# Reading a nanobody interface with DNA methylase

The target is a DNA methylase: MTGRVLDLFSCAGGAAMGYHYAGFAVDGCDIAERPRYPFAYHRGDALEYLAHLITTGAIERYSLVHASPPCQAGCALTVGTNASQGWGGIHTDLVAATRTLLDATGLPYVIEQPNGRARIRKDLSLCGEMFGLGVLRHRNFELGRWATAQPPHPRHRGYVRGHRHGVRRDGPYVAAYGNGGGKATVPEMQHAMGITWTDVREELTEAIPPAYTRFIGNAFLTARQEVFA

The starting nanobody, numbered sequentially along its chain: EVQLVESGGGLVQPGGSLRLSCAASGFNLKVLSMSWVRQAPGKGLEWIGTIALLDITKYNPSLKSLVTISRDNSKNTLYLQMNSLRAEDTATYYCAAGFRYIGIRDLDGMAYWGQGTTVTVSS

Co-folded model of the target and the binder:
Amino acid sequence: MTGRVLDLFSCAGGAAMGYHYAGFAVDGCDIAERPRYPFAYHRGDALEYLAHLITTGAIERYSLVHASPPCQAGCALTVGTNASQGWGGIHTDLVAATRTLLDATGLPYVIEQPNGRARIRKDLSLCGEMFGLGVLRHRNFELGRWATAQPPHPRHRGYVRGHRHGVRRDGPYVAAYGNGGGKATVPEMQHAMGITWTDVREELTEAIPPAYTRFIGNAFLTARQEVFA
Amino acid sequence: EVQLVESGGGLVQPGGSLRLSCAASGFNLKVLSMSWVRQAPGKGLEWIGTIALLDITKYNPSLKSLVTISRDNSKNTLYLQMNSLRAEDTATYYCAAGFRYIGIRDLDGMAYWGQGTTVTVSS
């Protein structure tokens, strides 16, 4: 039995779909209305929801918890509670707050952050080239209560398409997010990311490719079987 | 089931110090925001302070210099240290817990309450 994944800070469900492809049932939670989210969905503050699930014991229905908290200072508005009454310290370090609650679940977990200033362990790093995708989209993952081997990171085949320093560049990768003119079309982003259930540009630019969490979900299933083998 | 039980109240002289305890059971103390609230005889509820995730702590500005909130997660216990006590600090002291990390002074956000412990400051 594959199990059920809780997808916190879910956005439109890029991560969720990858776990679905790996055979998991998925429940999502995000502060915004996400009418295009393809699975069961709870609208609310992800940390408040997680604390509630832990306290009531309902968290035990899940095999794995995936969380993609915003990493930037001043992301309080993305937590989705009344911003006029903000709790600055927690909103300043949502990654640390998320890890504390994930540790309290006693469950295996994944914390996802973009490359760069991530405040997580880099237990796994993925990019689109590892899956033959038309995007690079580097991401780092902290894995709690489980582990998997890091796959090799292949050399990039060229540049991301677009304009840099006033110079047009061509290449095999689309800019899944960009400032103004000359950026990928929505269909191009959908194709490159493997995300078809939303045509909203902002949702595509915030997402990760389902290929990443398909890999992670399969790796988790393998790791779980080896413990019992 | 979540339960909160306060202890450590009693009679204390003006100028004295007292530490109240709140023993929690049925949940992990660090998962919730935990608050101290007091009610003087014949008065409304007064928020003292809250400790939340990552041990981030905020106090009622009028009490900030007199109180310290801490917790011991290994004992699942919340503490309120009070110093330089005055007769006006005579009250029933409650611990409370909630899921909110925003609007921490909002007493409607407190899902669980203890029964209270009475502190009397009198010479």
């Amino acid at each position: 039995m594959t199990g059920r994944v809780l997808d916190l800070f879910s956005c439109a469900g890029g991560a969720a779909m990858g776990y679905h492809y790996a055979g998991f049932a998925v429940d999502g939670c995000d502060i915004a209305e996400r009418p295009r989210y393809p699975f069961a969905y709870h609208r609310g503050d992800a940390l408040e929801y997680l604390a509630h699930l832990i306290t009531t014991g309902a968290i035990e229905r899940y095999s794995l918890v995936h969380a993609s908290p915003p990493c930037q200072a001043g992301c309080a508005l993305t937590v989705g509670t009344n911003a006029s009454q903000g709790w600055g310290g927690i909103h300043t370090d949502l990654v640390a707050a998320t890890r504390t609650l994930l540790d309290a679940t006693g469950l295996p977990y994944v914390i996802e952050q973009p490359n760069g200033r991530a405040r997580i362990r880099k237990d796994l790093s993925l990019c689109g080239e590892m899956f033959g995708l038309g995007v690079l989209r580097h991401r780092n993952f902290e894995l709690g209560r489980w582990a998997t081997a890091q796959p090799p990171h292949p050399r990039h085949r060229g540049y991301v398409r677009g304009h840099r320093h006033g110079v047009r560049r061509d290449g095999p990768y689309v800019a899944a997010y960009g400032n103004g003119g000359g950026k990928a079309t929505v269909p191009e982003m959908q194709h490159a990311m493997g995300i078809t259930w939303t045509d909203v540009r902002e949702e595509l630019t915030e997402a990760i490719p389902p290929a990443y969490t398909r890999f992670i979900g399969n790796a988790f299933l393998t790791a779980r079987q080896e413990v019992f083998a | 089931e979540v339960q909160l039980v306060e202890s450590g109240g009693g009679l204390v002289q003006p100028g004295g110090s007292l530490r109240l305890s709140c023993a929690a059971s049925g949940f992990n103390l660090k998962v919730l925001s935990m608050s101290w609230v007091r009610q003087a005889p014949g008065k409304g509820l007064e928020w003292i302070g809250t400790i939340a995730l990552l041990d981030i702590t905020k106090y009622n500005p009028s009490l900030k210099s007199l109180v310290t909130i801490s917790r011991d997660n290994s004992k699942n216990t919340l503490y309120l240290q009070m110093n330089s006590l005055r007769a006006e600090d005579t009250a029933t002291y409650y611990c409370a817990a909630g899921f909110r990390y925003i609007g921490i002074r909002d007493l409607d956000g407190m899902a669980y309450w203890g029964q209270g412990t009475t502190v009397t400051v009198s010479s």

All structures and outcomes here are model predictions, so experiments might show different effects on binding.

## CDR3 and the target surface around E48 and W87

Problem: The starting design serves as the current lead. What does R100->E do in its CDR3?

Solution: It is expected to reduce affinity. Binder R100 only grazes target E48, and with glutamate the model cannot place the nanobody reliably. Repulsion between two neighbouring acids is a plausible cause, and arginine stays.

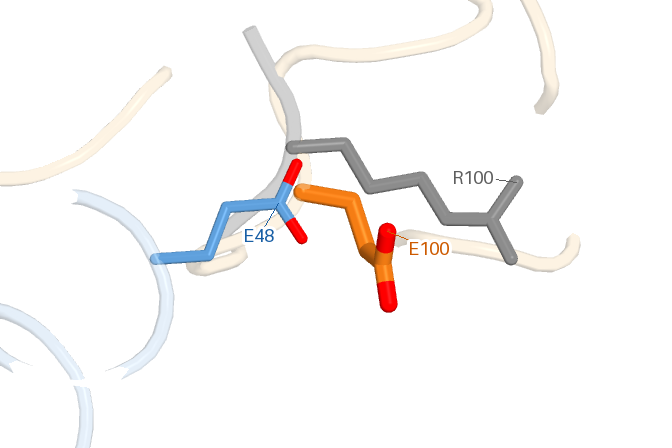
R100->E overlaid on the earlier pose, with the old side chain gray, the new one orange and target E48 blue. These views use one predicted model apiece and draw its polar contacts as dashes; the discussion ignores those that don't recur across predictions.

Problem: How does the design fare with I104->S, further along CDR3?

Solution: This variant outperforms in silico and becomes the current lead. Isoleucine rested against target W87, whereas serine makes a hydrogen bond to target Q85. Binder Y101 also gives up target E48 and gains D45, T92 and L94. The small hydroxyl side chain suits the glutamine's amide, and it may let the loop settle differently.

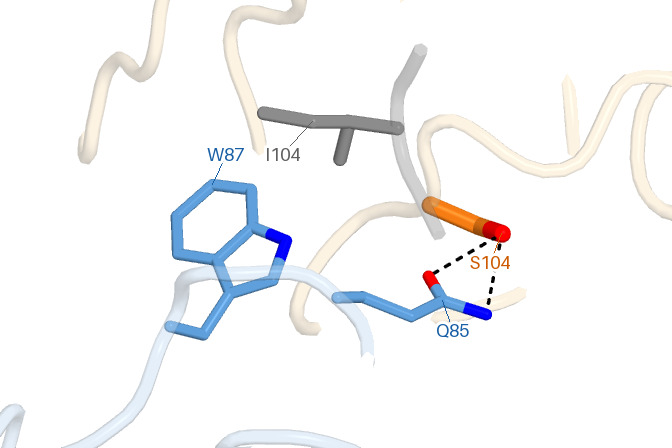
I104->S beside target Q85 and W87.

Problem: What follows from G103->P, one residue earlier in the binder?

Solution: The variant comes out ahead in the prediction, and proline is carried forward. Glycine only brushed target Q85 and W87. Proline sits against target I90, and binder Y101 gains a hydrogen bond to target D45. The ring offers a nonpolar surface and probably steadies the loop by restricting its backbone.

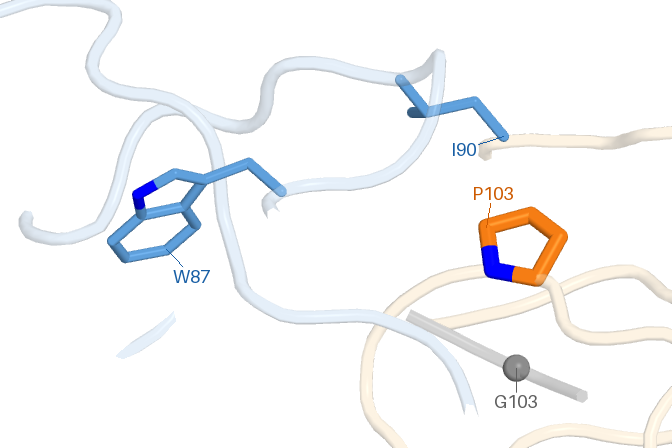
G103->P with target W87 and I90.

Problem: What happens when F99->M puts a flexible chain in place of a CDR3 ring?

Solution: The nanobody is far less likely to bind, by the model. Binder F99 lies along a target helix, touching E48, A51, H52 and T55, while the methionine variant finds no dependable pose. Both residues are hydrophobic, which suggests that the broad, rigid shape of the ring matters.

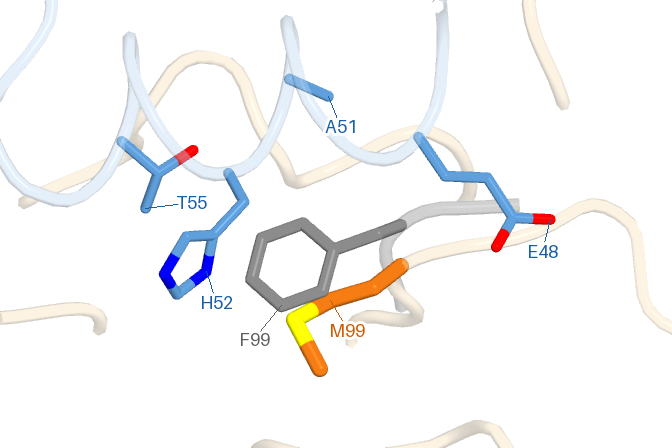
F99->M overlaid on the earlier pose, with target E48, A51, H52 and T55.

Problem: How does the binder respond to an aromatic ring through R100->Y?

Solution: It underperforms in silico by a wide margin. In the current lead, R100 rests against target E48. The tyrosine variant cannot be placed with confidence, so its contacts are unknown, but it may miss the positive charge beside that acid.

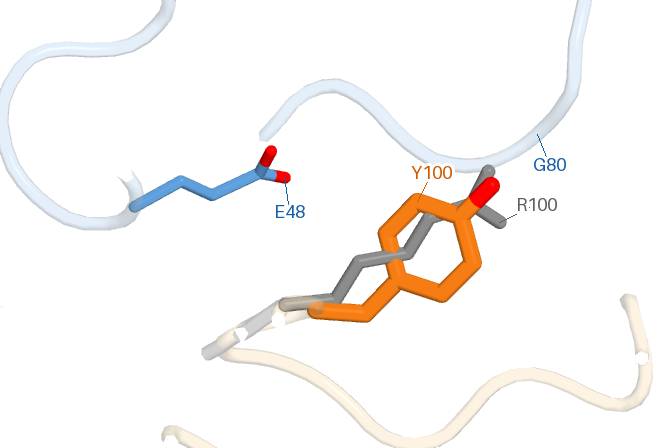
R100->Y overlaid on the earlier pose, near target E48 and G80.

Problem: And what of R100->H at the same binder position?

Solution: This substitution is expected to reduce affinity sharply. Histidine forms a hydrogen bond to target E48, where arginine simply made contact, so contacts alone do not explain the drop. Histidine is mostly uncharged at neutral pH, which again points to charge.

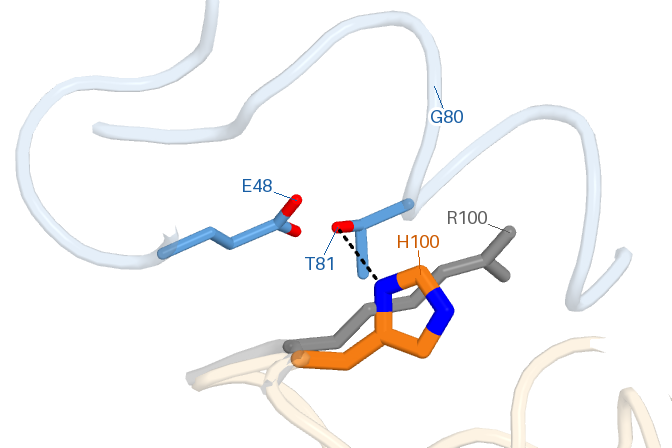
R100->H near target E48, G80 and T81.

## CDR1, CDR2 and the target helices

Problem: Turning to the binder's CDR2, what is the effect of L53->Y?

Solution: The variant falls far behind in the prediction. Leucine nestles against A97, T100 and L101 on a target helix, and with tyrosine no reliable pose emerges. The longer ring and its polar tip probably fit this largely nonpolar patch poorly.

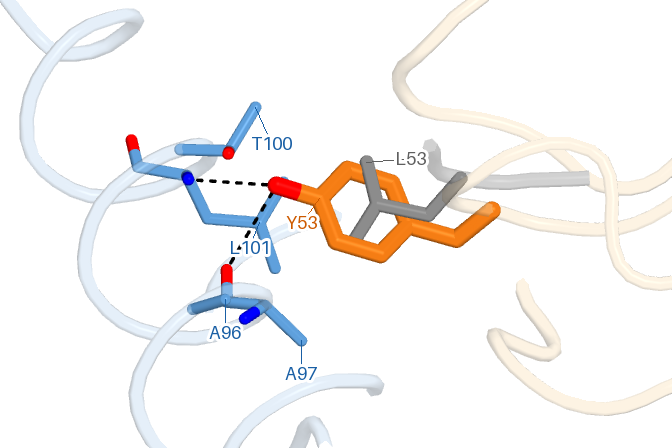
L53->Y with target A96, A97, T100 and L101.

Problem: What comes of pairing N28->L in CDR1 with G98->S in CDR3?

Solution: The pair is expected to enhance affinity, and both substitutions join the current lead. Binder N28 had no consistent target contact, and leucine just reaches target A104. Binder position 98 makes no lasting contact as either glycine or serine. These sparse contacts do not explain the gain, and neither substitution can be credited alone.

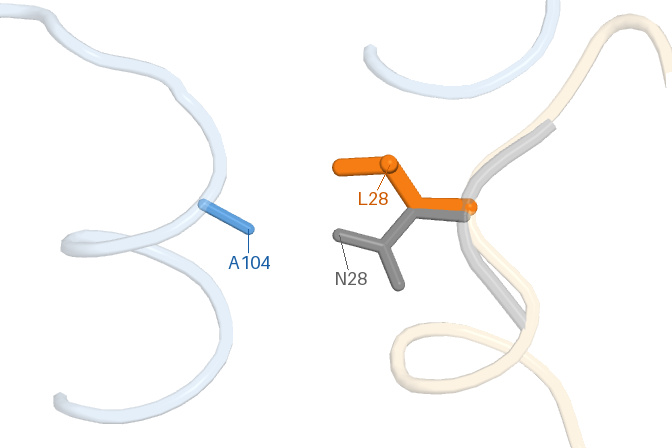
N28->L near target A104.

Problem: How does the nanobody fare with K30->R in CDR1 and F99->Y in CDR3?

Solution: It comes out level in the prediction, and neither substitution is kept. Arginine leans on target A104, which lysine only skimmed. Tyrosine touches target A51, H52 and T55 just as phenylalanine does. That fits a preference for an aromatic ring at binder position 99, although the two effects are not separated.

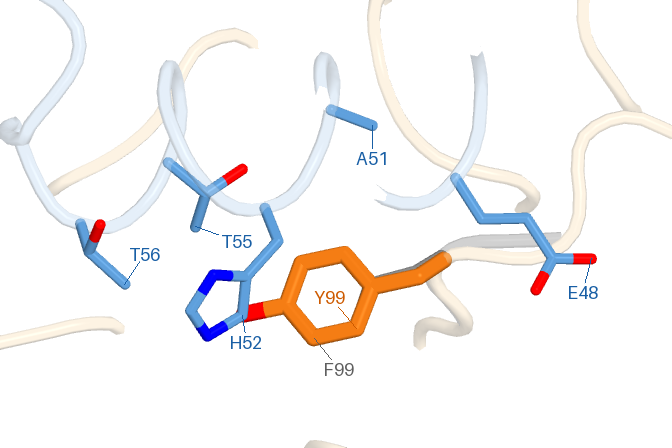
F99->Y along target E48, A51, H52, T55 and T56.

## CDR3 and its CDR1 neighbour

Problem: What do R100->W and R105->I do together in CDR3?

Solution: They leave the nanobody less likely to bind, by the model. Binder R100 lightly touched target E48 and Q85, whereas tryptophan lies against D45 and E48. Isoleucine preserves the contact of binder R105 with target W87. Elsewhere, binder F99 gains target E48 and binder V31 loses target I54. Removing two positive charges may outweigh the added packing, but the cost cannot be assigned to either site.

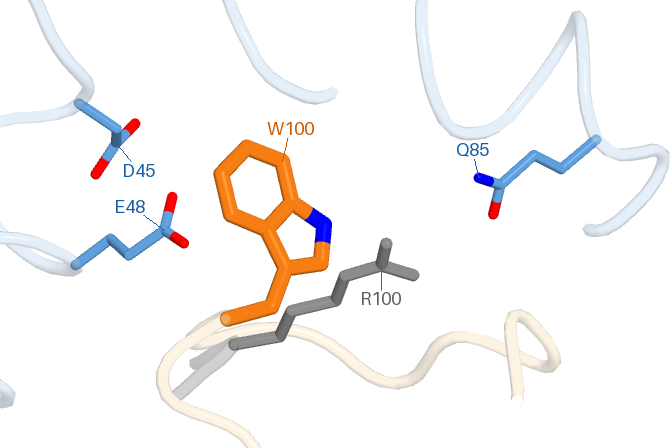
R100->W with target D45, E48 and Q85.

Problem: Where does V31->I in CDR1, combined with R100->K in CDR3, leave the design?

Solution: Predicted affinity is about unchanged, and the current lead stands. Isoleucine covers target I54 and L101 as valine does, and lysine keeps a glancing contact with target E48, though not with Q85. Lysine preserves the charge that glutamate, tyrosine, histidine and tryptophan give up, which supports a preference for a cation here.

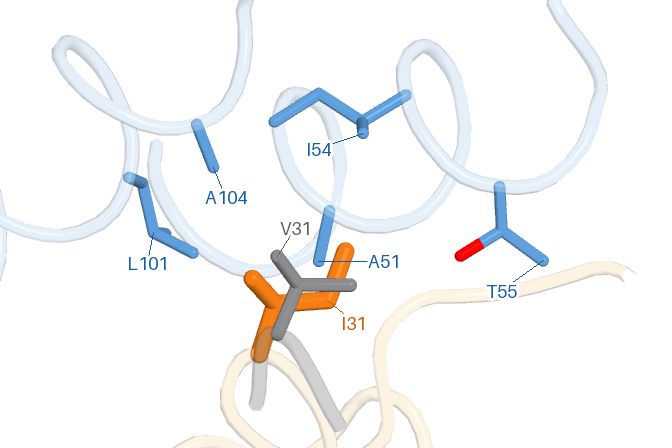
V31->I among target A51, I54, T55, L101 and A104.

Problem: What does I102->S change in CDR3?

Solution: The variant performs about equally in silico and is not adopted. Isoleucine grazed target N82, I90 and T92, while serine hydrogen bonds to T92. Meanwhile binder F27, V31 and R105 lose their respective contacts with target T55, I54 and W87. The new bond and the lost packing may cancel out.

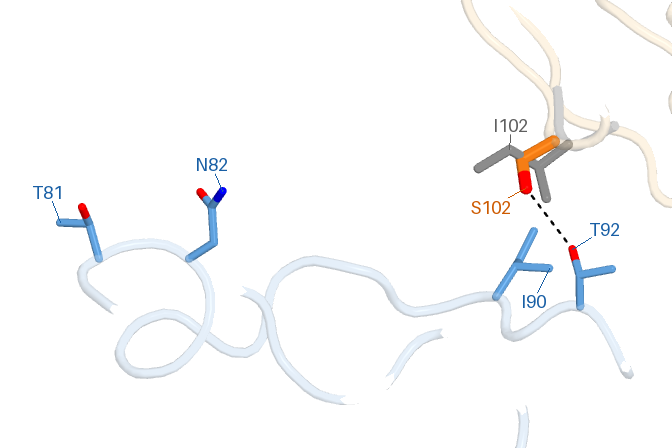
I102->S near target T81, N82, I90 and T92.

## The target stretch from T92 to L101

Problem: Back in CDR2, how does I56->P affect the nanobody?

Solution: It is expected to reduce affinity greatly. Isoleucine only brushed target T92, and proline has no stable contact. The changes spread further: binder L54, K58 and Y101 lose target A96, I90 and T92, respectively, although binder F99 gains target E48. Proline restricts the backbone and lacks an amide hydrogen, so it may distort the segment that positions its neighbours.

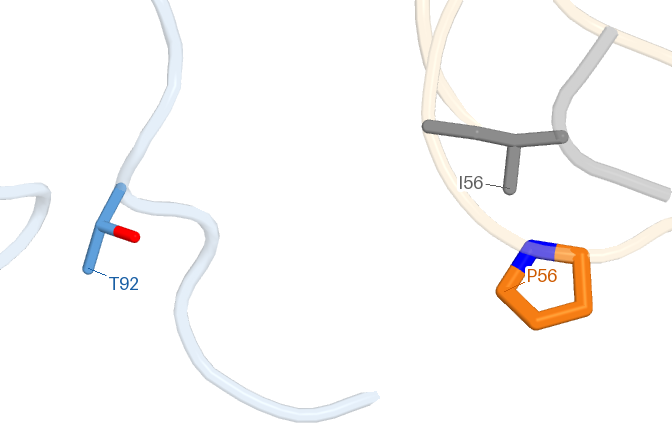
I56->P beside target T92.

Problem: What happens when L54->E brings an acid into CDR2?

Solution: The variant comes out behind in the prediction. Leucine covers target A96 and A97. Glutamate keeps A96 and hydrogen bonds to target T100, but leaves A97. Binder L53 also loses target T100, and binder F27 loses target T55. The hydrogen bond apparently does not repay the lost packing and the cost of holding a charge against a nonpolar surface.

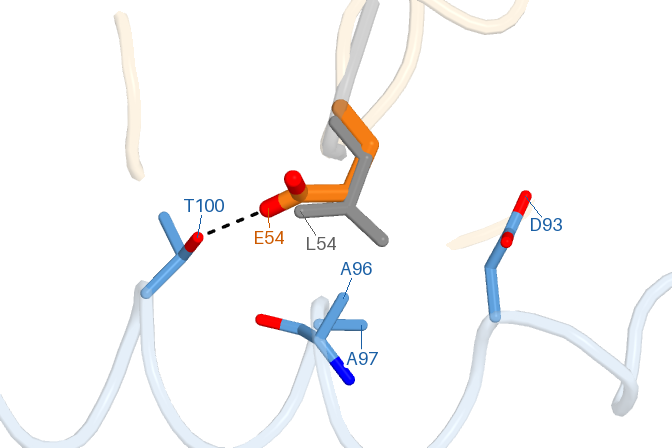
L54->E with target D93, A96, A97 and T100.

Problem: What does V31->I in CDR1 do on its own?

Solution: The nanobody is about as likely to bind, by the model, and valine stays. Either side chain touches target I54 and L101, though binder F27 loses target T55 in the variant. The site seems to accept an extra carbon without rewarding it. This also suggests that R100->K was close to neutral in the earlier pair.

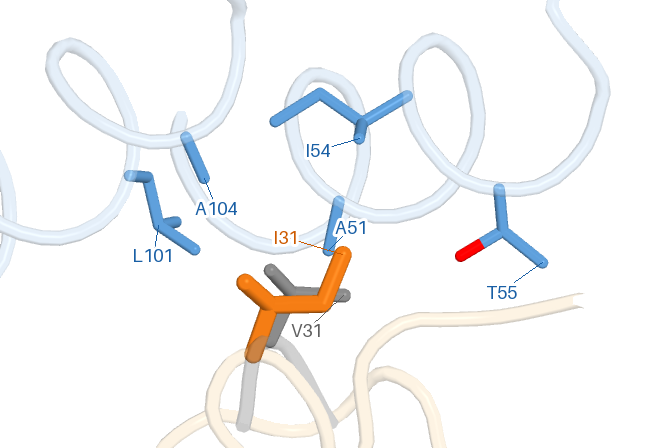
V31->I with target A51, I54, T55, L101 and A104.

Problem: What results from L54->N in CDR2 together with Y101->T in CDR3?

Solution: The variant underperforms heavily in silico. Asparagine trades leucine's contacts with target A96 and A97 for a hydrogen bond to target T100. Tyrosine spanned target D45, L47, E48, T92 and L94, of which threonine reaches only L47. Binder W47 and R105 both lose target W87, and binder L53 loses target T100, while binder F99 gains target E48. Widespread loss of packing is the likely cause, though the share of each substitution is unknown.

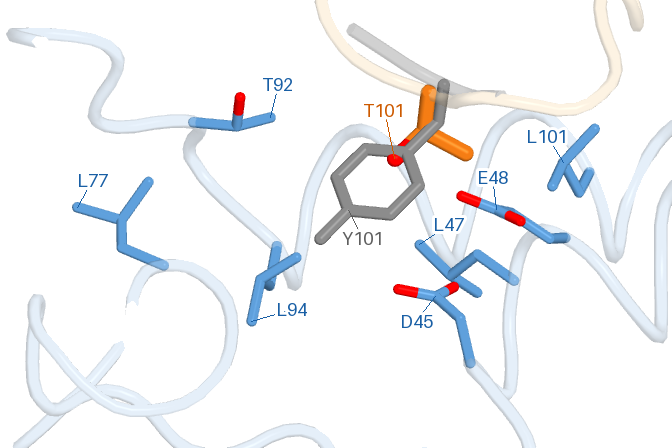
Y101->T among target residues including D45, L47, E48, T92 and L94.

## The interface as a whole

The best design carries N28->L, G98->S, G103->P and I104->S. It comes out far ahead of the start in the prediction, and its interface is modelled with confidence.

Its sequence: EVQLVESGGGLVQPGGSLRLSCAASGFLLKVLSMSWVRQAPGKGLEWIGTIALLDITKYNPSLKSLVTISRDNSKNTLYLQMNSLRAEDTATYYCAASFRYIPSRDLDGMAYWGQGTTVTVSS

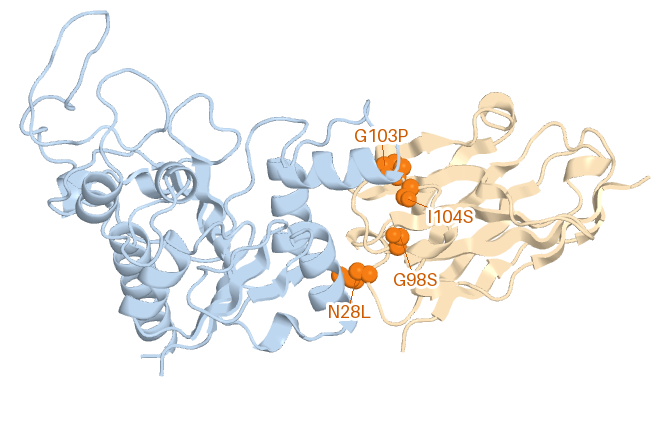
The final complex, with the target pale blue, the binder pale orange and side chains that differ from the start as orange spheres.

The predictions favor a binder that covers the target's helices with aromatic and aliphatic side chains. In CDR3, that means an aromatic ring at position 99 against target A51, H52 and T55. It probably also means a large ring at 101, reaching from target D45, L47 and E48 across to T92 and L94. In CDR2, leucines at 53 and 54 suit the target helix around A97. In CDR1, valine or isoleucine at 31 meets target I54 and L101.

Around this core, the model prefers proline at binder position 103, a small hydrogen-bonding residue at 104 facing target Q85, and arginine or lysine at 100 near target E48. Binder W47, K58 and R105 gather around target W87, and binder F27 meets target T55, though none of these is varied alone.

The predictions argue against removing the positive charge at binder position 100 or the ring at 99, and against tyrosine at 53, glutamate at 54 or proline at 56. They also disfavor making 54 and 101 small and polar together. A new hydrogen bond brings no predicted gain in these variants when packing is lost at several other binder positions.